# Nanobody mutations against a bacterial DUF2442 domain-containing protein

Target, a bacterial DUF2442 domain-containing protein: MNPRVKDVKPNQDYTITLTFDNNEVKIFDMKPYLNKGIFEELNDINLFNTVKPFLGSIQWKNGQDLCPDTLYLDSKSLTKVSS

Starting nanobody (numbered sequentially, not by an antibody scheme): QVQLVESGGGLVQAGGSLRLSCAASGITSSIVNMGWYRQAPGKERELVAGISRRSGRTYYADSVKGRFTISRDNAKNTVYLQMNSLKPEDTAVYYCAAQSADYWDDLYWGQGTQVTVSS

Folding the sequences together gives this model.
């Protein structure tokens, strides 16, 4: 079973810093999702910033969530983040 | 505000089944998630199962996967926990919880319902 999210920090560039329960820190890019269905609402930065950990994944206050495996597998390790 | 009322707990023999219900009332349109936690004597409260209102995505603790099923009736603002193949270690007070957009930083809790599984 892939590591699960235990902490989340939204960033101003529509990326999300995820801390997993194995203490890995990774960056997940939400920009590809912002034109897709229920995720279009997240273009409002105030809504985007509501994200919280949710049952090993993440969720926004309007109910959008993602698969916990997607978060781990598609995030990039935070070893050299320029911005 | 949201109020949660659990029902369906009781005494059951090992291997048996119970179905818990949790009805939400109050400002229920803002509910984002509902779920079940449990607390056995001398242990911390633990998540058992959860369901997202919008996506219908469900989550289960490893200890209950394959035995418990969470489901919802959004028209009635009610979630159910079908508990099959019950074991004595499932004995606990089961709490319904809801996360609401207007109370996003915390959970609403029900009063709890006792489930006792005898061998």

All structures and effects on binding described here are computed predictions, not laboratory measurements.

## Round 1

Mutating the nanobody's Ser52 to Tyr (CDR2) and Gln99 to Asn (CDR3) improves the modelled interface. The starting design has no reliable docked position. Now Tyr52 hydrogen-bonds to the backbone of target Phe54 and lies against Phe54, Leu55 and Asp65, while Asn99 hydrogen-bonds to target Gln59. Either mutation may be responsible, and both enter the parent, the best design so far.

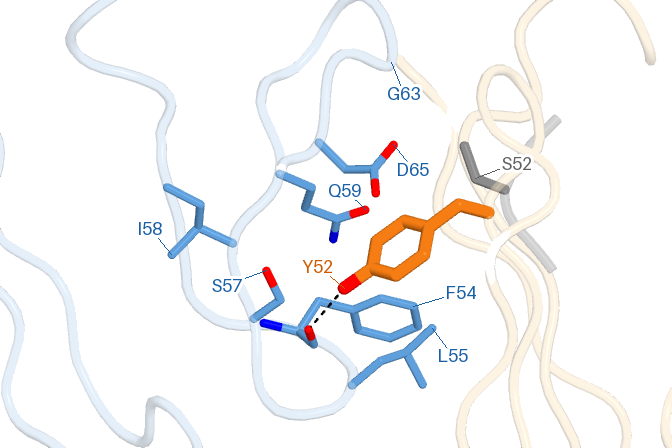
Ser52 to Tyr near target Phe54, Leu55 and Asp65, with the old side chain gray, the new one orange and target residues blue. Each close-up shows one of several predicted models, with close polar atoms joined by dashes; a bond that most other predictions lack is treated as absent in the text.

## Round 2

Ala101 to His in CDR3 leaves predicted affinity essentially unchanged. Histidine keeps alanine's contact with target Lys61 and adds a hydrogen bond to Asn62 in the same loop, without evident benefit. The parent retains Ala101.

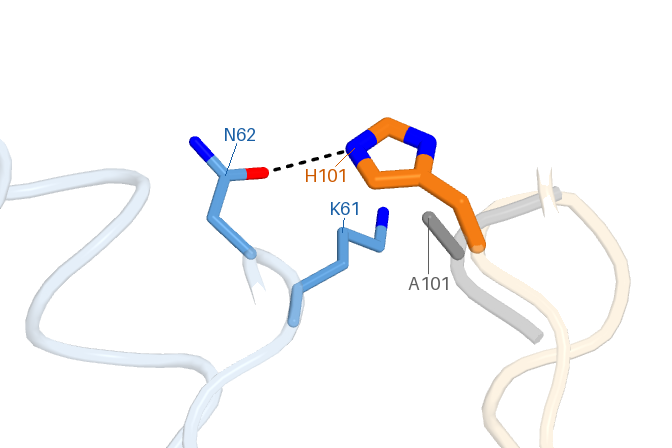
Ala101 to His beside target Lys61 and Asn62.

## Round 3

With Tyr59 to Ile in CDR2, the modelled interaction becomes much stronger. Tyrosine rested on target Leu55, whereas isoleucine meets target Pro68, and nanobody Leu107 gains contact with target Phe54. The smaller, branched side chain may let these nonpolar surfaces fit together better. Ile59 is carried forward.

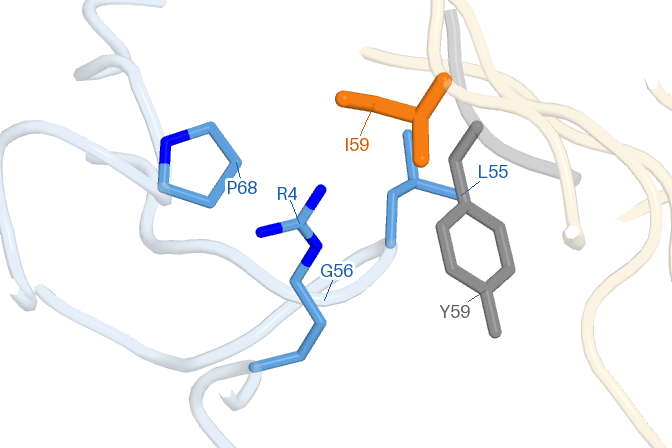
Tyr59 to Ile with target Leu55 and Pro68.

## Round 4

Tyr52 to Ser, combined with Asn99 to Arg, sharply lowers predicted affinity. Ser52 touches target Phe54 and hydrogen-bonds to Gln59 and Asp65, but lacks tyrosine's backbone bond and Leu55 contact. Arg99 gives up the bond to target Gln59 and only grazes Lys52, a like charge. Despite new contacts from nanobody Val32 and Arg57, Trp104 loses its bond to target Lys52 and Leu107 leaves target Phe54. The two mutations' effects cannot be separated, and neither is kept.

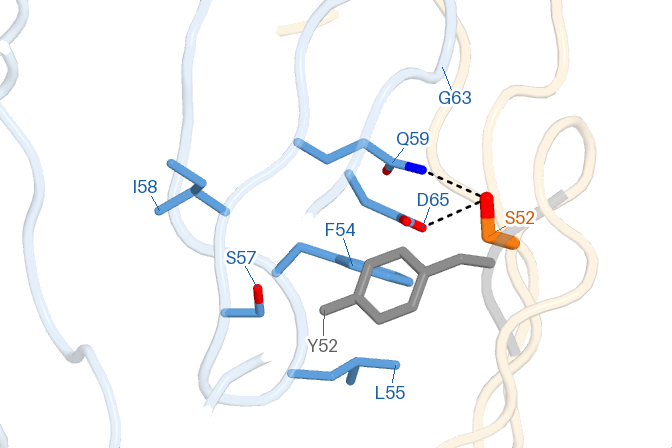
Tyr52 to Ser near target Phe54, Leu55, Gln59 and Asp65.

## Round 5

The modelled interface deteriorates greatly when Arg54 in CDR2 is changed to Asn. Arginine forms a salt bridge with target Glu41, contacts Ile38 and Gly63, and hydrogen-bonds to the Asn62 backbone. Shorter, neutral asparagine still binds the Asn62–Gly63 loop but reaches neither helical residue, Ile38 or Glu41. That loss probably outweighs the contacts gained by nanobody Tyr37 and Asn99. Arg54 stays.

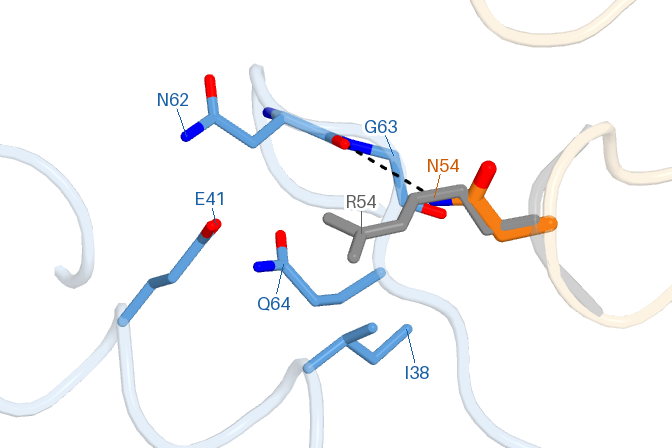
Arg54 to Asn with target Ile38, Glu41, Asn62 and Gly63.

## Round 6

Ala101 to His, now on the parent carrying Ile59, raises predicted affinity. Alanine only brushes target Lys61 here, while histidine sits against Lys61 and Asn62 and hydrogen-bonds to the latter. Framework Tyr37 also gains a bond to the target's Leu55 backbone. The contrast with round 2 suggests that this mutation's value depends on how the rest of the nanobody is seated. His101 joins the parent.

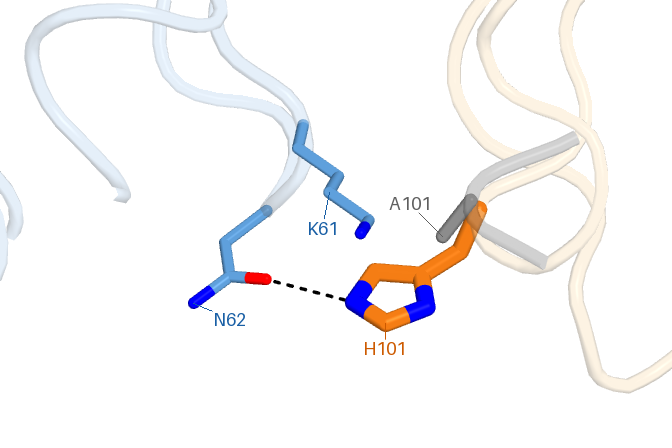
Ala101 to His next to target Lys61 and Asn62.

## Round 7

Asn33 to Pro in CDR1 makes the modelled interaction far weaker. Asparagine contacts target Phe54 and hydrogen-bonds to Gln59. Proline, which cannot donate a hydrogen bond and restricts the backbone, makes no lasting contact. Nanobody Tyr37 loses its bond to target Leu55 and Ala97 leaves target Phe54, and a new salt bridge from Asp105 to target Lys52 does not compensate. The parent stands.

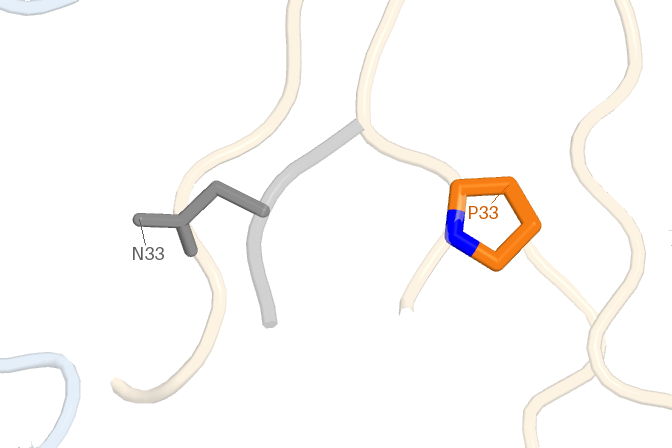
Asn33 to Pro, with the old binder laid onto the new pose and no target residue close enough to draw.

## Round 8

Predicted affinity is lower with Val32 to Glu in CDR1. Valine skims the target's Trp60 to Gly63, and glutamate skims the same stretch except Trp60. These faint contacts explain little, though placing a charge at the interface without a salt bridge may be costly. Val32 is retained.

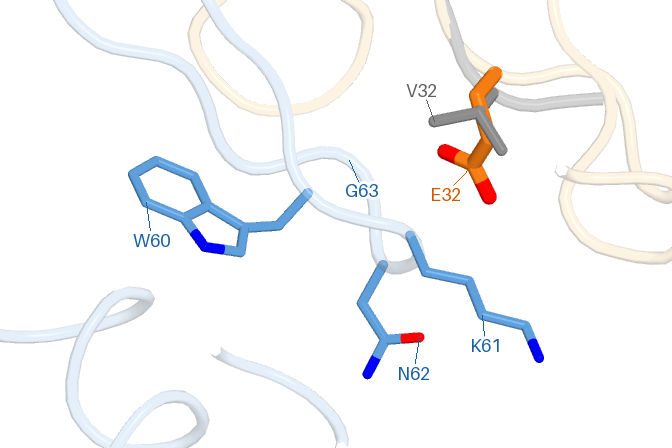
Val32 to Glu beside target Trp60, Lys61, Asn62 and Gly63.

## Round 9

Gly50 to Glu in CDR2 causes the modelled interface to deteriorate severely. Glycine lies just within reach of target Leu55, and the variant has no dependable pose. There is probably too little room here for a large side chain, so the parent keeps glycine.

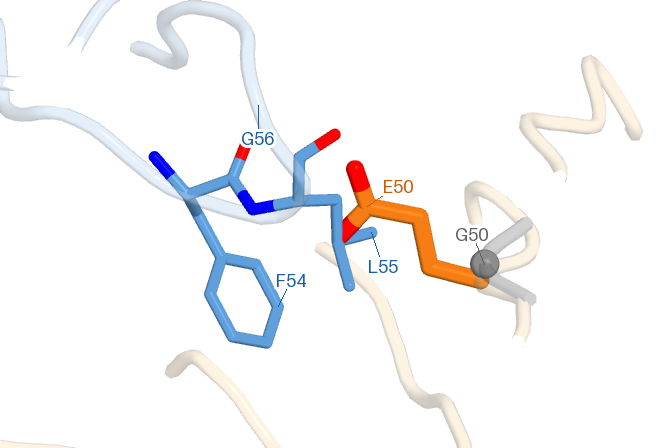
Gly50 to Glu, with the variant laid onto the earlier design's pose near target Phe54, Leu55 and Gly56.

## Round 10

Ser55 to Glu (CDR2) and Asn99 to Ile (CDR3) together give much lower predicted affinity. In the parent, Ser55 hydrogen-bonds to target Asp65 and Asn99 to target Gln59, but the variant cannot be placed with confidence. Glutamate could repel Asp65, and isoleucine's side chain cannot hydrogen-bond, so either might be the cause. Both are discarded.

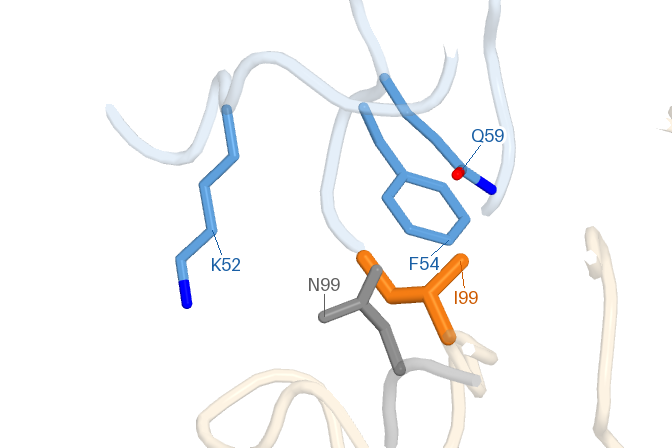
Asn99 to Ile with target Lys52, Phe54 and Gln59.

## Round 11

Replacing Arg54 with Tyr greatly weakens the modelled interaction. Tyrosine keeps only the contact with target Gly63, losing Ile38, the Glu41 salt bridge and the Asn62 backbone bond. Since both asparagine and tyrosine fall short, the position appears to need arginine's combination of reach and positive charge. The parent is unchanged.

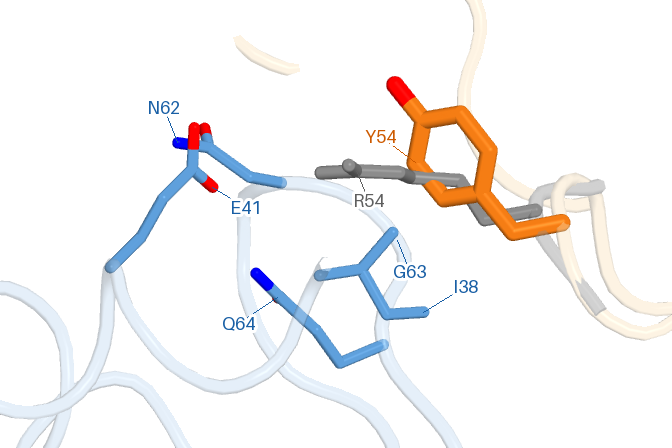
Arg54 to Tyr among target Ile38, Glu41, Asn62 and Gly63.

## Round 12

With Gly50 to Leu and Asp105 to Tyr (CDR3), the modelled interface deteriorates drastically. The original residues only graze target Leu55 and Lys52, respectively, and the variant has no credible pose. Crowding at position 50 would agree with round 9, although Tyr105 may also contribute. Neither mutation is adopted.

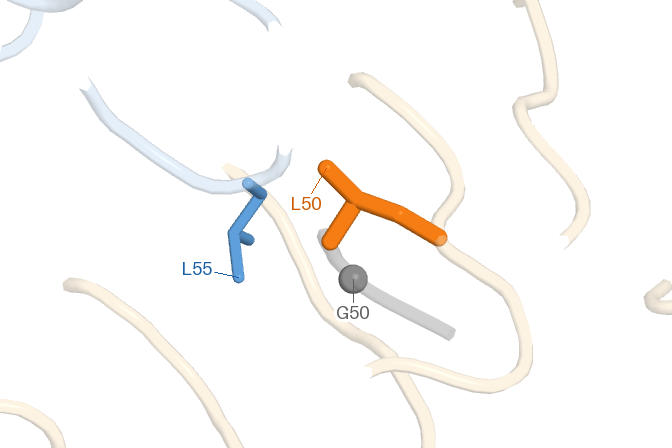
Gly50 to Leu beside target Leu55.

## Round 13

Met34 to Phe in CDR1 brings a large drop in predicted affinity. Both residues make only marginal contact with target Phe54 and Leu55, but nanobody Tyr37 loses its hold on Leu55, and Ile59 moves from target Pro68 to Leu55. Position 34 usually points into the nanobody core, so a rigid ring may distort the binding face indirectly. Met34 remains.

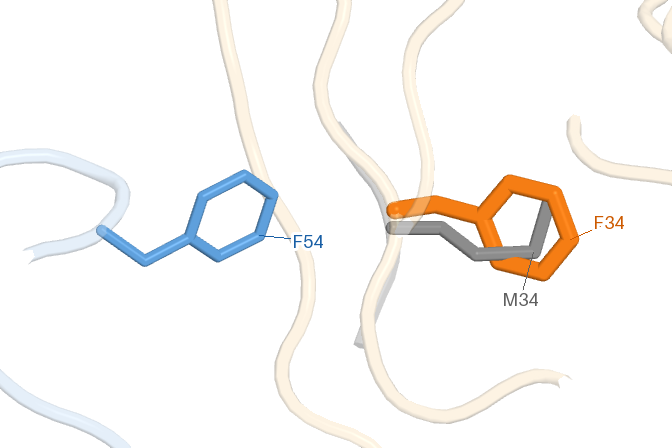
Met34 to Phe near target Phe54.

## Round 14

The modelled interaction is far weaker with the CDR3 pair Ala97 to Tyr and Trp104 to Asp. Tyr97 contacts target Phe54, as alanine did. Trp104 lay across target Thr50, Lys52, Gln59, Trp60 and Lys61 and hydrogen-bonded to Thr50 and Lys52, whereas small, charged aspartate holds none of them. Nanobody Val32 and Tyr52 gain contacts, but Asn33 and Tyr37 lose hydrogen bonds. Removing the large ring is a plausible cause, though it is not tested alone. The pair is dropped.

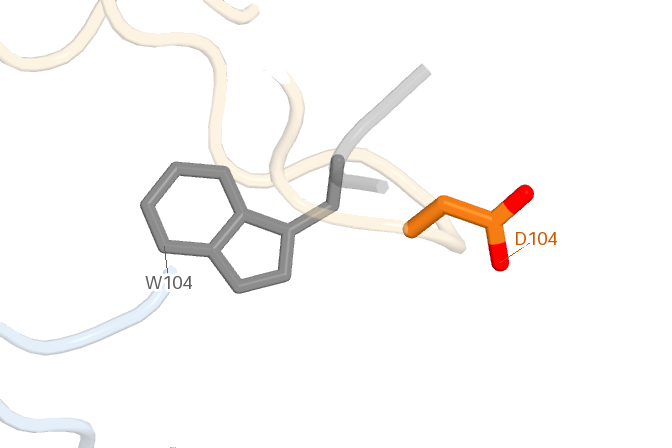
Trp104 to Asp, with the old binder laid onto the new pose and no target residue near enough to draw.

## Round 15

Tyr52 to Ser with His101 to Ser lowers predicted affinity steeply. The parent's rings contact target Leu55 and Asp65 (Tyr52) and Lys61 and Asn62 (His101), and with two small serines no convincing pose remains. This result and round 4 are consistent with a need for Tyr52, but neither isolates it. The parent keeps both rings.

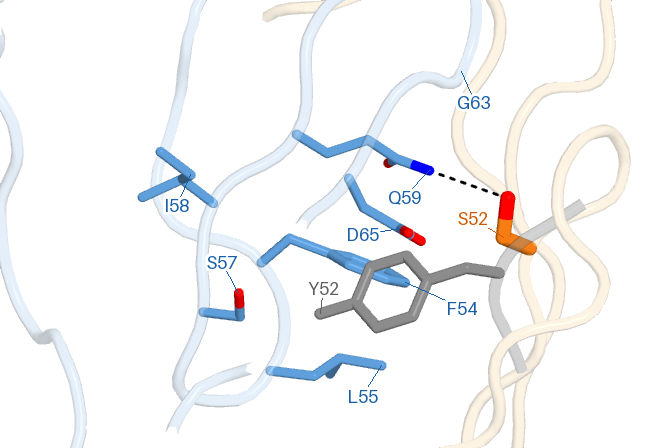
Tyr52 to Ser with target Phe54, Leu55 and Asp65.

## Round 16

On changing Arg57 to Phe in CDR2, the modelled interface deteriorates markedly. Phenylalanine keeps contact with target Cys67 and adds Pro68, but cannot replace arginine's salt bridge to Asp65. Nanobody Arg54 also loses its bridge to target Glu41, and Trp104 its bond to target Lys52. The added packing, including some from nanobody Lys65 and Asn99, seems a poor exchange for two charge pairs. Arg57 stays.

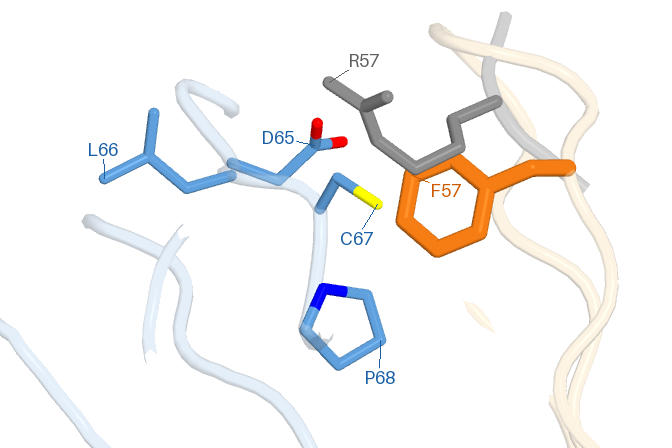
Arg57 to Phe beside target Asp65, Cys67 and Pro68.

## Round 17

Arg57 to Trp makes the modelled interaction much weaker, and the nanobody no longer docks reliably. Like phenylalanine, tryptophan has no charge to pair with target Asp65, and its bulk may fit poorly beside Cys67. The mutation is set aside.

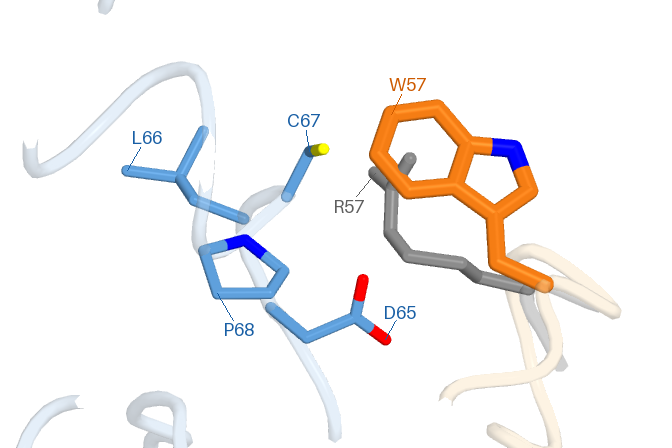
Arg57 to Trp near target Asp65, Cys67 and Pro68.

## Round 18

Predicted affinity falls with Ser55 to Leu and Ala98 to Leu (CDR3). Nanobody Leu55 trades serine's hydrogen bond to target Asp65 for nonpolar contact with target Ile38 and Phe39. Position 98 remains at the fringe of target Phe54. The lost bond may matter, but so may the added bulk at 98. Neither mutation is kept.

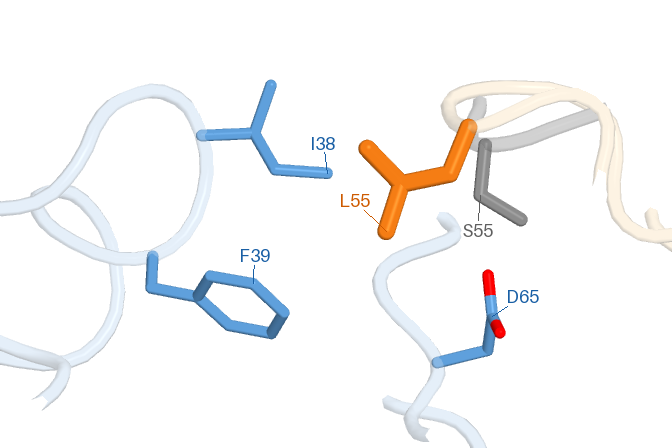
Ser55 to Leu with target Ile38, Phe39 and Asp65.

## Round 19

Trp104 to Tyr leaves the modelled interaction about as strong as before. Tyrosine covers the same target residues and keeps the bond to the Thr50 backbone, exchanging the Lys52 bond for one to Gln59. Nanobody Tyr52 gains contact with target Ser57, and Asn99 with target Phe54. Either aromatic ring appears to suit this surface, and the parent retains Trp104.

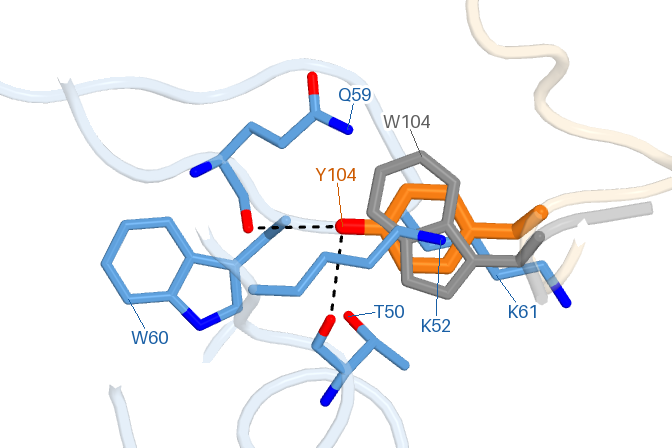
Trp104 to Tyr against target Thr50, Lys52, Gln59, Trp60 and Lys61.

## Final design and what the predictions favor

The best design is the parent from round 6, carrying Ser52 to Tyr, Tyr59 to Ile, Gln99 to Asn and Ala101 to His. Its predicted affinity is far higher than that of the starting nanobody, although its interface is modelled with only moderate confidence.

Final nanobody: QVQLVESGGGLVQAGGSLRLSCAASGITSSIVNMGWYRQAPGKERELVAGIYRRSGRTIYADSVKGRFTISRDNAKNTVYLQMNSLKPEDTAVYYCAANSHDYWDDLYWGQGTQVTVSS

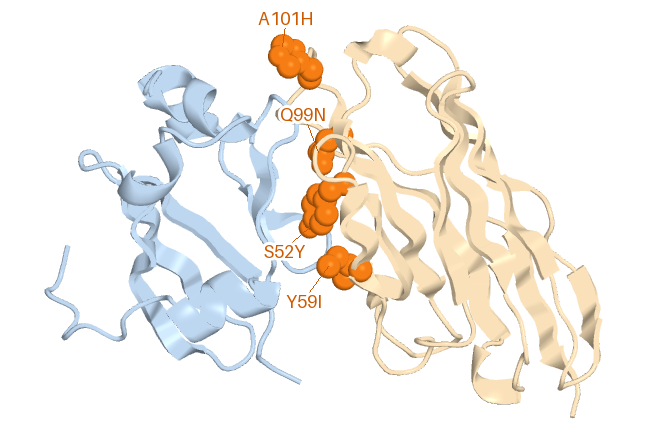
The final complex, with the target pale blue, the nanobody pale orange and side chains that differ from the start as orange spheres.

The predictions favor long, positive side chains at nanobody positions 54 and 57, where arginines pair with target Glu41 and Asp65. They also favor covering target Phe54 and Leu55, here with Tyr37, Leu47, Tyr52, Ala97 and Leu107, and placing a compact nonpolar residue, Ile59, against target Pro68. An aromatic ring at 104, tryptophan or tyrosine, suits the target surface formed by Thr50, Lys52 and Gln59 to Lys61.

Polar side chains complete the preferred interface: Asn33 and Asn99 bond to target Gln59, His101 to target Asn62, and Ser55 to target Asp65. Support for nanobody positions 52, 55 and 99 is less direct, since each is only mutated alongside another.

The predictions disfavor replacing either arginine with a neutral residue, adding bulk at Gly50, and introducing glutamate at 32, proline at 33 or phenylalanine at 34.